# Ranking nanobody variants against ribosomal protein L10

The target is 50S ribosomal protein L10 from Bacteroidales, possibly a single domain of it. The site combines a helix face, nearby strands and flanking loops.

Target sequence: MAEFKLDGRMKVKSLKENFKKNFGATLRVYKSVSCRGAMADDDSTLASLRAEGYKGGELVVGGNLRVGNFEKKIAELYGIGVQVANADNSKLADDKITLVAAGK

Starting nanobody: QVQLQESGGGLVQPGGSLRLSCAASGFTFSGYDMYWVRQAPEKGLEWVSTIKLSRDRIYYKDSVKGRFTVSRDNAKNTLYLQMNSLKPEDAAQYYCARQTDGNPLELYRGQGTQVTVSS

Computed backbone of the complex, before any changes:
Amino acid sequence: MAEFKLDGRMKVKSLKENFKKNFGATLRVYKSVSCRGAMADDDSTLASLRAEGYKGGELVVGGNLRVGNFEKKIAELYGIGVQVANADNSKLADDKITLVAAGK
Amino acid sequence: QVQLQESGGGLVQPGGSLRLSCAASGFTFSGYDMYWVRQAPEKGLEWVSTIKLSRDRIYYKDSVKGRFTVSRDNAKNTLYLQMNSLKPEDAAQYYCARQTDGNPLELYRGQGTQVTVSS
Repeated sequence: MAEFKLDGRMKVKSLKENFKKNFGATLRVYKSVSCRGAMADDDSTLASLRAEGYKGGELVVGGNLRVGNFEKKIAELYGIGVQVANADNSKLADDKITLVAAGK
Repeated sequence: QVQLQESGGGLVQPGGSLRLSCAASGFTFSGYDMYWVRQAPEKGLEWVSTIKLSRDRIYYKDSVKGRFTVSRDNAKNTLYLQMNSLKPEDAAQYYCARQTDGNPLELYRGQGTQVTVSS
């Protein structure tokens, strides 16, 4: 099963690239949990985006993880929002499907 | 064609309550994250709340936490905002909104509903 590990040292660009490579889906990364407004810069690290009071840390992102659970784990660790979209970034994936299913 | 129609605004005293509704049509409502945003005179569009397509992930602007409650009824294609303990700074035109496909910086929104808070 496809997977990768992220932590606070990872740049947004690397996160998006790993996500696409492993699952085929597109990851949108925002500066806040609202997923409204400014997107995170590709050159920012996850640690630099981490909201006040959040610990950050590692997460193993496996292809059998469901979209909603992945988005929730990122919000819990870093206090930022992400959205999982389909391969061509045209539509959000359903929260209930797996990450590998979102990329198909 | 995506259509969003807000209703339920009005005039209330500080500390009062209003319940806003948003009727959605022209898209599969249950498949989208939904937003409440607002705009006061001479100000930009301000985010208020996000409710994810699964109803169990909800986020609020800090200044409205504990006072506002967003909910959705996917069977009725309707988004709600219960506003309690209203303050003068909450006065605004309120819009329900959905991101456009492919561009998260763009929103579909309705014409809005006015909330006025005055003694």

Residues are numbered sequentially along each chain, not by an antibody scheme. Every structure and binding effect here is computed rather than measured. Each round mutates the baseline, the best design so far, and is compared with it.

## Round 1

Problem: What's the likely effect of mutating binder tyrosine 59 to leucine?

Solution: Likely a large loss in binding. Tyr59, in CDR2, rests against target Val33, whereas the leucine variant cannot be placed reliably. This loop may need a broad aromatic face to lean on. Tyr59 stays.

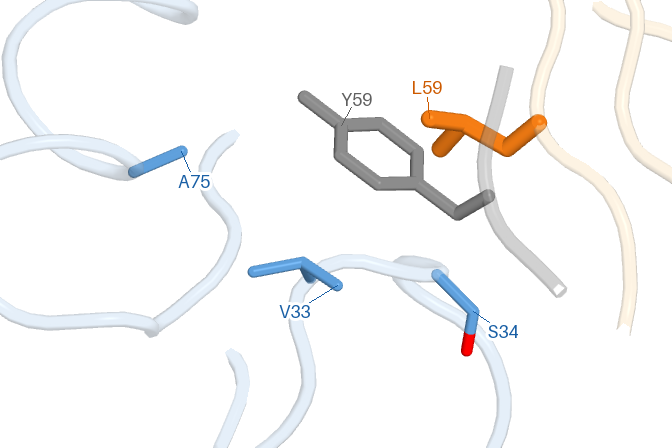
Tyrosine 59 to leucine, with the old side chain gray, the new one orange and target Val33, Ser34 and Ala75 blue. Each close-up shows one of several predicted models, with close polar atoms joined by dashes; the description keeps to bonds found in a majority of the models.

## Round 2

Problem: Say whether mutating binder leucine 53 to valine, leucine 105 to valine and leucine 107 to isoleucine hurts or helps predicted binding.

Solution: It hurts badly. In CDR2, Leu53 lies against target Asp94 and Asp95. In CDR3, Leu105 grazes target Arg36 and Gly37, and Leu107 leans on Arg36. The variant has no dependable binding mode. Branching nearer the backbone may fit poorly, but no single mutation can be blamed, and none is kept.

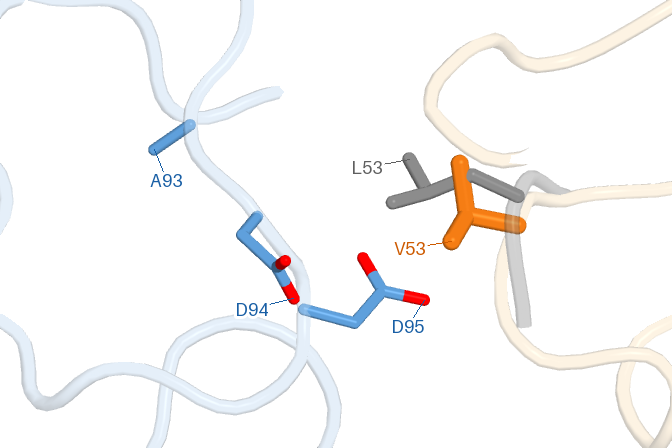
Leucine 53 to valine, beside target Ala93, Asp94 and Asp95.

## Round 3

Problem: Evaluate binder lysine 52 to asparagine: better, worse or equivalent?

Solution: A worse binder is predicted. Lys52, in CDR2, forms a salt bridge with Glu71 on the target helix. The variant's placement is uncertain, but a short, neutral asparagine cannot supply that charge pair, which probably explains the loss. Lys52 stays.

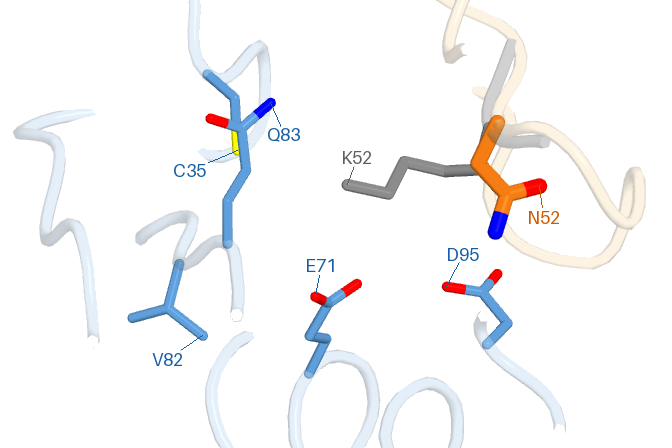
Lysine 52 to asparagine, overlaid on the baseline's pose near target Glu71, Val82 and Gln83.

## Round 4

Problem: Say binder proline 104 is mutated to isoleucine. Gain, loss or no real change?

Solution: A predicted loss. Pro104, in CDR3, nestles against target Arg28 and Met39, while isoleucine yields no trustworthy complex. Both are nonpolar, so side-chain shape or loop geometry may be responsible. The baseline stands.

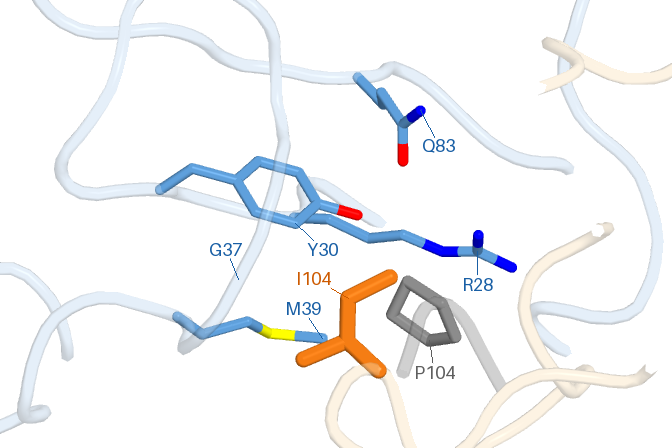
Proline 104 to isoleucine, near target Arg28, Tyr30 and Met39.

## Round 5

Problem: What's the likely effect of mutating binder leucine 105 to glutamate?

Solution: Likely a gain in binding. Leu105 only brushes target Arg36 and Gly37. Glu105 settles against target Gly37 and Ala38, hydrogen-bonds to the Met39 backbone and bonds to Arg36 through its own backbone. Exposed loop backbone plausibly suits a carboxylate better than a hydrocarbon.

Elsewhere, binder Tyr35 gains packing with target Cys35 but loses its hydrogen bond to Gln83, and binder Leu53 leaves target Asp94. Glu105 joins the baseline.

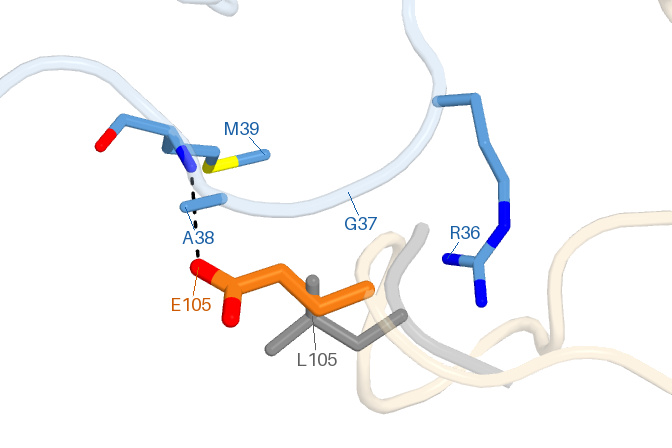
Leucine 105 to glutamate, along target Arg36, Gly37, Ala38 and Met39.

## Round 6

Problem: Does mutating binder tyrosine 35 to leucine hurt or help predicted binding?

Solution: It hurts greatly. Tyr35, in CDR1, hydrogen-bonds to the backbone of target Cys35 and lies against Cys35 and Arg36. The variant finds no convincing fit, perhaps because leucine lacks both hydroxyl and ring. Tyr35 stays.

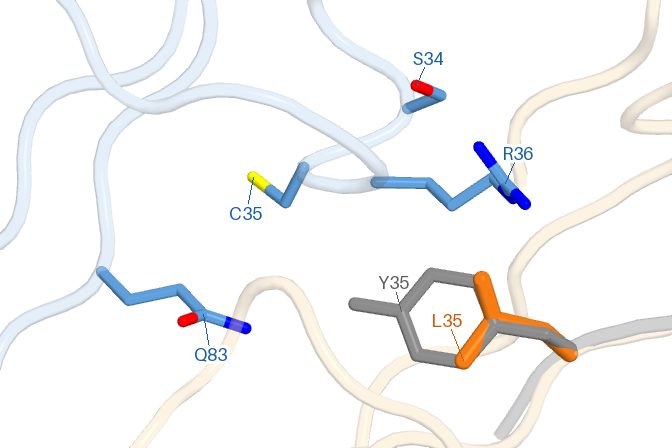
Tyrosine 35 to leucine, near target Ser34, Cys35, Arg36 and Gln83.

## Round 7

Problem: Evaluate binder proline 104 to leucine: better, worse or equivalent?

Solution: A better binder is predicted. Leucine meets the same target residues as proline, Arg28 and Met39, while binder Gln99 loses its hydrogen bond to the target Cys35 backbone. These contacts do not explain the gain. Leucine branches farther from the backbone than isoleucine and may fit more comfortably. Leu104 is carried forward.

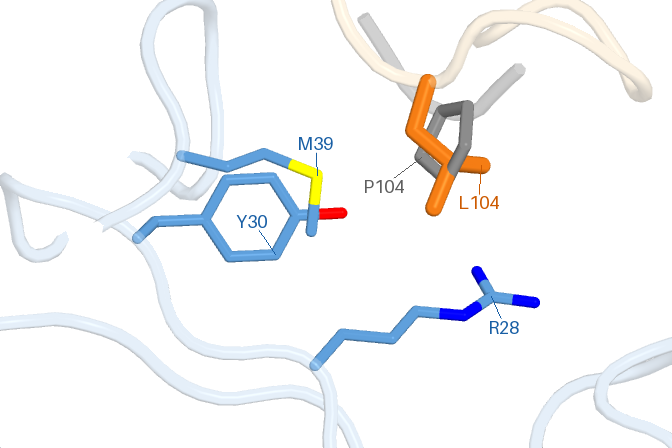
Proline 104 to leucine, beside target Arg28, Tyr30 and Met39.

## Round 8

Problem: Say we mutate binder lysine 52 to leucine, serine 54 to arginine and leucine 107 to isoleucine. Gain, loss or no real change?

Solution: A large predicted loss. In the baseline, Lys52 pairs with target Glu71, Ser54 hydrogen-bonds to target Asp95, and Leu107 touches target Arg36. The variant's contacts cannot be established. Losing the lysine's charge is a suspect, as in round 3, but the effects are not separable. All three are dropped.

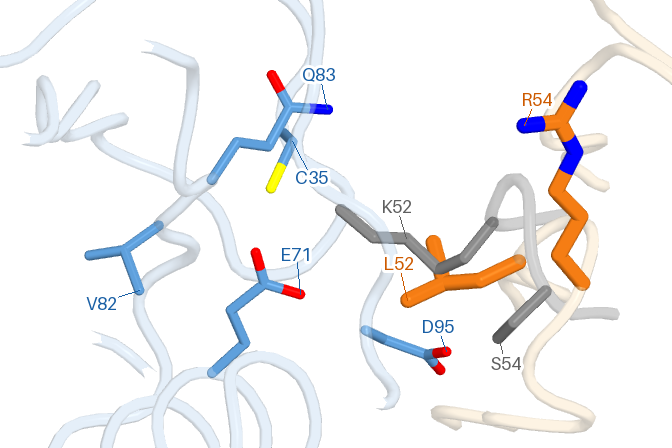
Lysine 52 to leucine and serine 54 to arginine, near target Glu71, Val82 and Asp95.

## Round 9

Problem: What's the likely effect of mutating binder tyrosine 59 to tryptophan?

Solution: Likely a loss in binding. The larger ring reaches target Ser34 as well as Val33. However, binder Asp56 now sits near the like-charged target Asp95, and target Arg36 loses its contacts with binder Glu105 and Leu107. The added bulk may shift the binder unfavorably. Tyr59 stays.

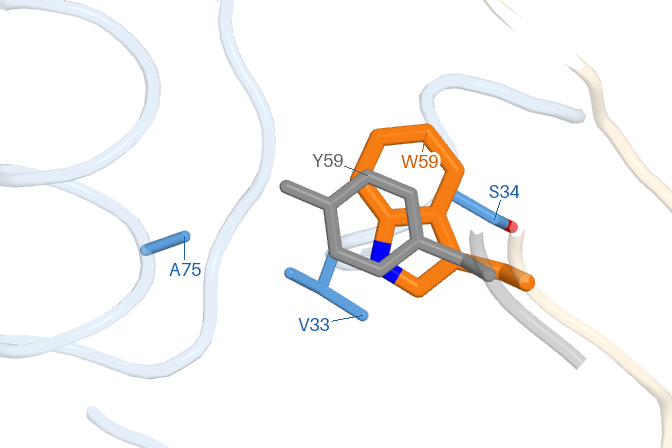
Tyrosine 59 to tryptophan, beside target Val33, Ser34 and Ala75.

## Round 10

Problem: Say whether mutating binder threonine 50 to leucine hurts or helps predicted binding.

Solution: It hurts severely. Thr50, in CDR2, sits against target Ser34 and hydrogen-bonds to its backbone. With leucine, no reliable arrangement emerges. The larger side chain has no hydroxyl and may crowd the loop. Thr50 stays.

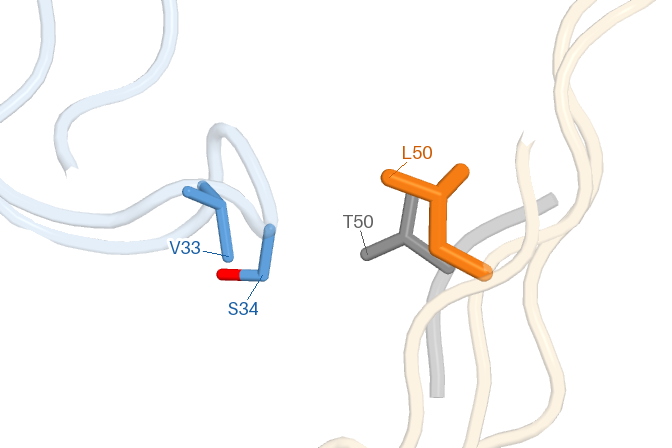
Threonine 50 to leucine, next to target Val33 and Ser34.

## Round 11

Problem: Evaluate binder leucine 53 to arginine: better, worse or equivalent?

Solution: A better binder is predicted. In this baseline, Leu53 rests on target Leu92. Arginine keeps that contact and adds a salt bridge to target Glu71 and a hydrogen bond to the Ala93 backbone. Its long stem and charged tip appear suited to spanning loop and helix.

Binder Lys52 also gains a hydrogen bond to the target Val82 backbone, and binder Arg57 and Tyr59 gain packing, although binder Asp33 leaves target Leu92, and binder Glu105 and Leu107 leave target Arg36. Arg53 joins the baseline.

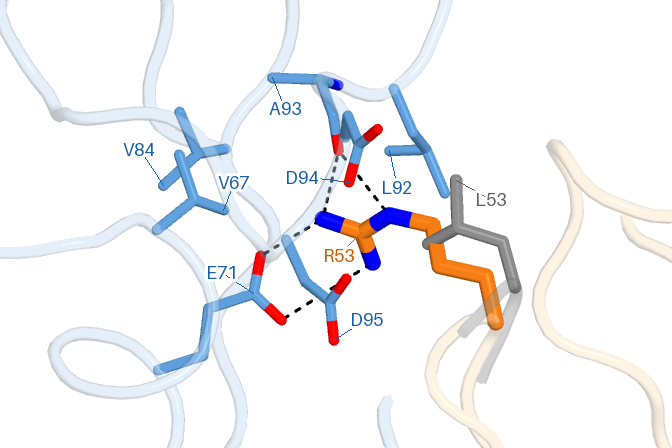
Leucine 53 to arginine, among target Glu71, Leu92, Ala93 and Asp95.

## Round 12

Problem: Say we mutate binder arginine 55 to serine, arginine 57 to methionine and leucine 104 to proline. Gain, loss or no real change?

Solution: A predicted gain. In CDR2, position 55 has no lasting target contact either way. Met57 gives up arginine's salt bridge to target Glu71 but lies along Glu71 and Lys72. Pro104, like leucine, meets target Arg28 and Met39. Binder Asp56 gains a salt bridge to target Lys72, while binder Ser54 loses its hydrogen bond to target Asp95.

Less crowding of positive charge in CDR2 may help, but no mutation can be credited alone. All three are carried forward.

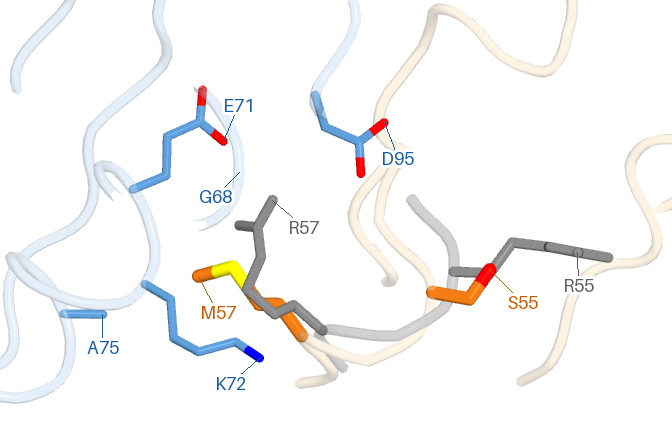
Arginine 57 to methionine and arginine 55 to serine, with target Glu71, Lys72 and Asp95.

## Round 13

Problem: What's the likely effect of mutating binder arginine 53 to glutamine?

Solution: Likely a loss in binding. Glutamine hydrogen-bonds to the backbone of target Ala93 and Asp95 but loses the Glu71 salt bridge and Leu92 contact. Binder Glu105 and Leu107 regain target Arg36, while some other packing disappears. Neutral hydrogen bonds seem unable to replace arginine's charge and reach. Arg53 stays.

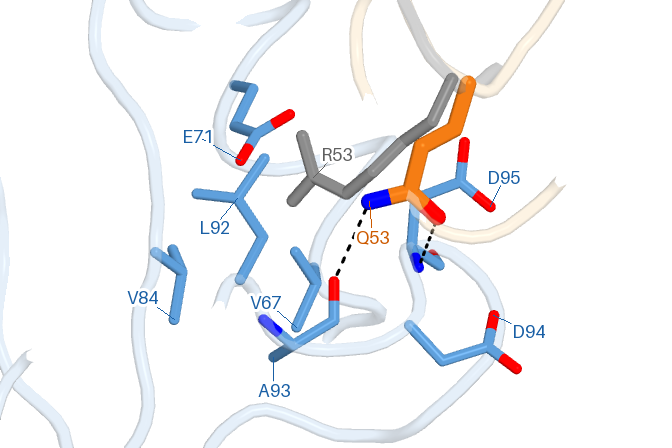
Arginine 53 to glutamine, among target Glu71, Leu92, Ala93 and Asp95.

## Round 14

Problem: Does mutating binder arginine 53 to asparagine hurt or help predicted binding?

Solution: It hurts greatly. Arginine's links to target Glu71, Leu92 and Ala93 give way to glancing contact with Asp94 and Asp95. Binder Glu105 also slips off target Gly37 and Ala38. Asparagine is probably too short even for the backbone bonds that glutamine makes. The baseline stands.

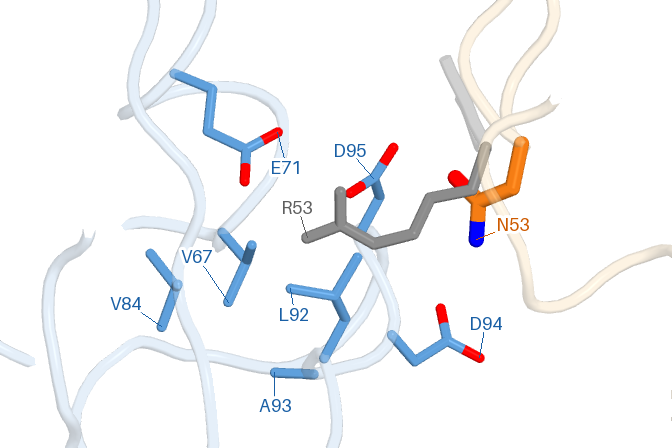
Arginine 53 to asparagine, with target Glu71, Leu92, Asp94 and Asp95.

## Round 15

Problem: Evaluate binder arginine 53 to glutamine, serine 55 to glycine and aspartate 56 to glycine together: better, worse or equivalent?

Solution: A far worse binder is predicted. Gln53 touches target Leu92 and bonds to the Ala93 and Asp95 backbone, but lacks the Glu71 salt bridge. Position 55 remains unengaged, and Gly56 forfeits the salt bridge to target Lys72. The drop exceeds that with Gln53 alone, suggesting that the glycines add a cost through lost charge pairing or a looser loop. None is kept.

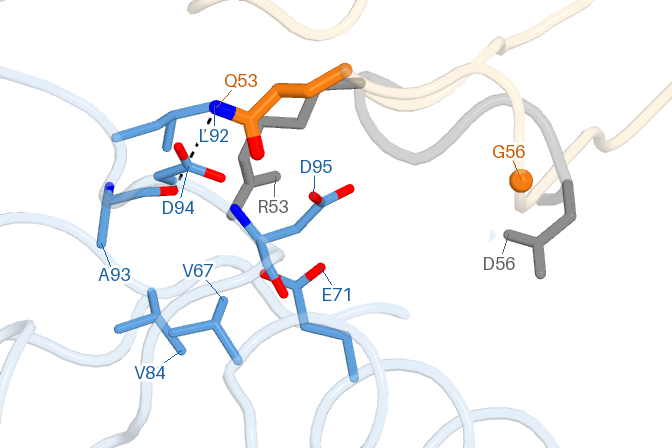
Arginine 53 to glutamine and aspartate 56 to glycine, with target Glu71, Leu92, Ala93 and Asp95.

## Round 16

Problem: Say we mutate binder aspartate 33 to threonine. Gain, loss or no real change?

Solution: A large predicted loss. Asp33, in CDR1, hydrogen-bonds to target Gln83, whereas threonine only skims Gln83 and Leu92. Binder Arg53 trades target Leu92 for a salt bridge with Asp95, and binder Ser54 and Glu105 lose some packing. The aspartate's bond may help align the wider interface. Asp33 stays.

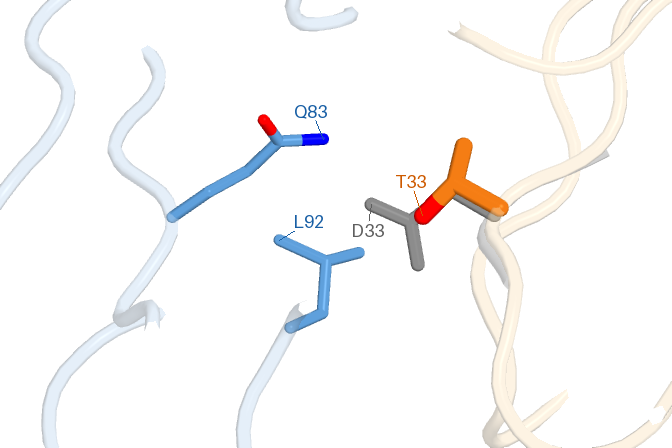
Aspartate 33 to threonine, beside target Gln83 and Leu92.

## Round 17

Problem: What's the likely effect of mutating binder aspartate 33 to asparagine, tyrosine 35 to arginine and aspartate 56 to asparagine?

Solution: Likely a large loss in binding. The original residues engage target Gln83, the Cys35–Arg36 stretch and Lys72, respectively, and the variant cannot be positioned with confidence. Arginine might repel target Arg36, and Asn56 cannot form a salt bridge, but the individual costs are unknown. The baseline stands.

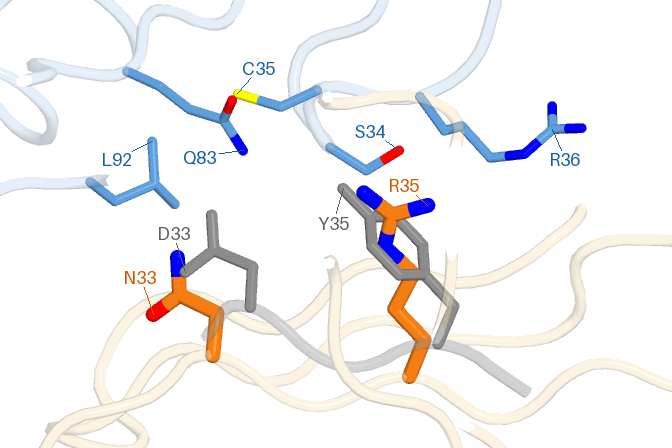
Tyrosine 35 to arginine and aspartate 33 to asparagine, near target Cys35, Arg36 and Gln83.

## Round 18

Problem: Say whether mutating binder glycine 31 to asparagine hurts or helps predicted binding.

Solution: Neither. Gly31, in CDR1, scarcely reaches target Leu92, and asparagine merely brushes Leu92 and Asp94. Binder Arg53 adds contact with target Asp95 without evident benefit. Position 31 appears peripheral, and the baseline keeps glycine.

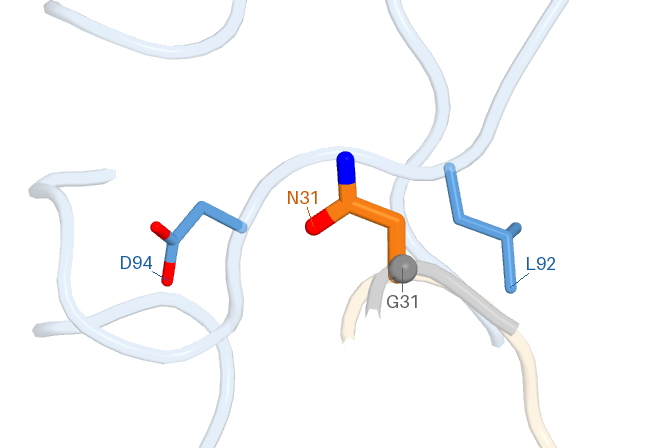
Glycine 31 to asparagine, near target Leu92 and Asp94.

## What this target wants from a binder

The best design comes from round 12 and is predicted to bind far better than the start. It carries leucine 53 to arginine, arginine 55 to serine, arginine 57 to methionine and leucine 105 to glutamate.

Final nanobody: QVQLQESGGGLVQPGGSLRLSCAASGFTFSGYDMYWVRQAPEKGLEWVSTIKRSSDMIYYKDSVKGRFTVSRDNAKNTLYLQMNSLKPEDAAQYYCARQTDGNPEELYRGQGTQVTVSS

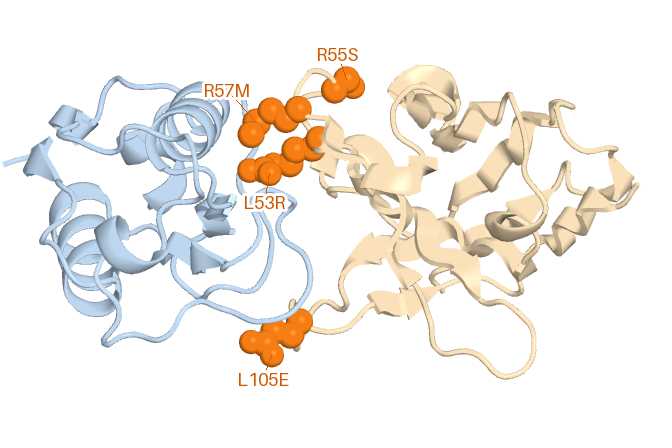
The final complex, with the target pale blue, the binder pale orange and side chains that differ from the start as orange spheres.

At the helix, the predictions favor long, positive side chains at binder positions 52 and 53, facing target Glu71. Binder Asp56 and Met57 complement target Lys72 through charge and packing, though the evidence for them comes only from combined mutations.

Along the target loop from Val33 to Met39, they favor binder side chains that hydrogen-bond to backbone: small Thr50, aromatic Tyr35 and acidic Glu105. Binder Tyr59 and framework Trp47 supply aromatic packing, while binder Asp33 and Gln99 bond to target Gln83; Trp47 and Gln99 are untested by mutation. At binder position 104, leucine outranks proline as a single mutation, although the best design has proline.

The binder changes that the predictions disfavor are neutral replacements at 52 or 53, leucine at 35, 50 or 59, tryptophan at 59, threonine at 33 and isoleucine at 104.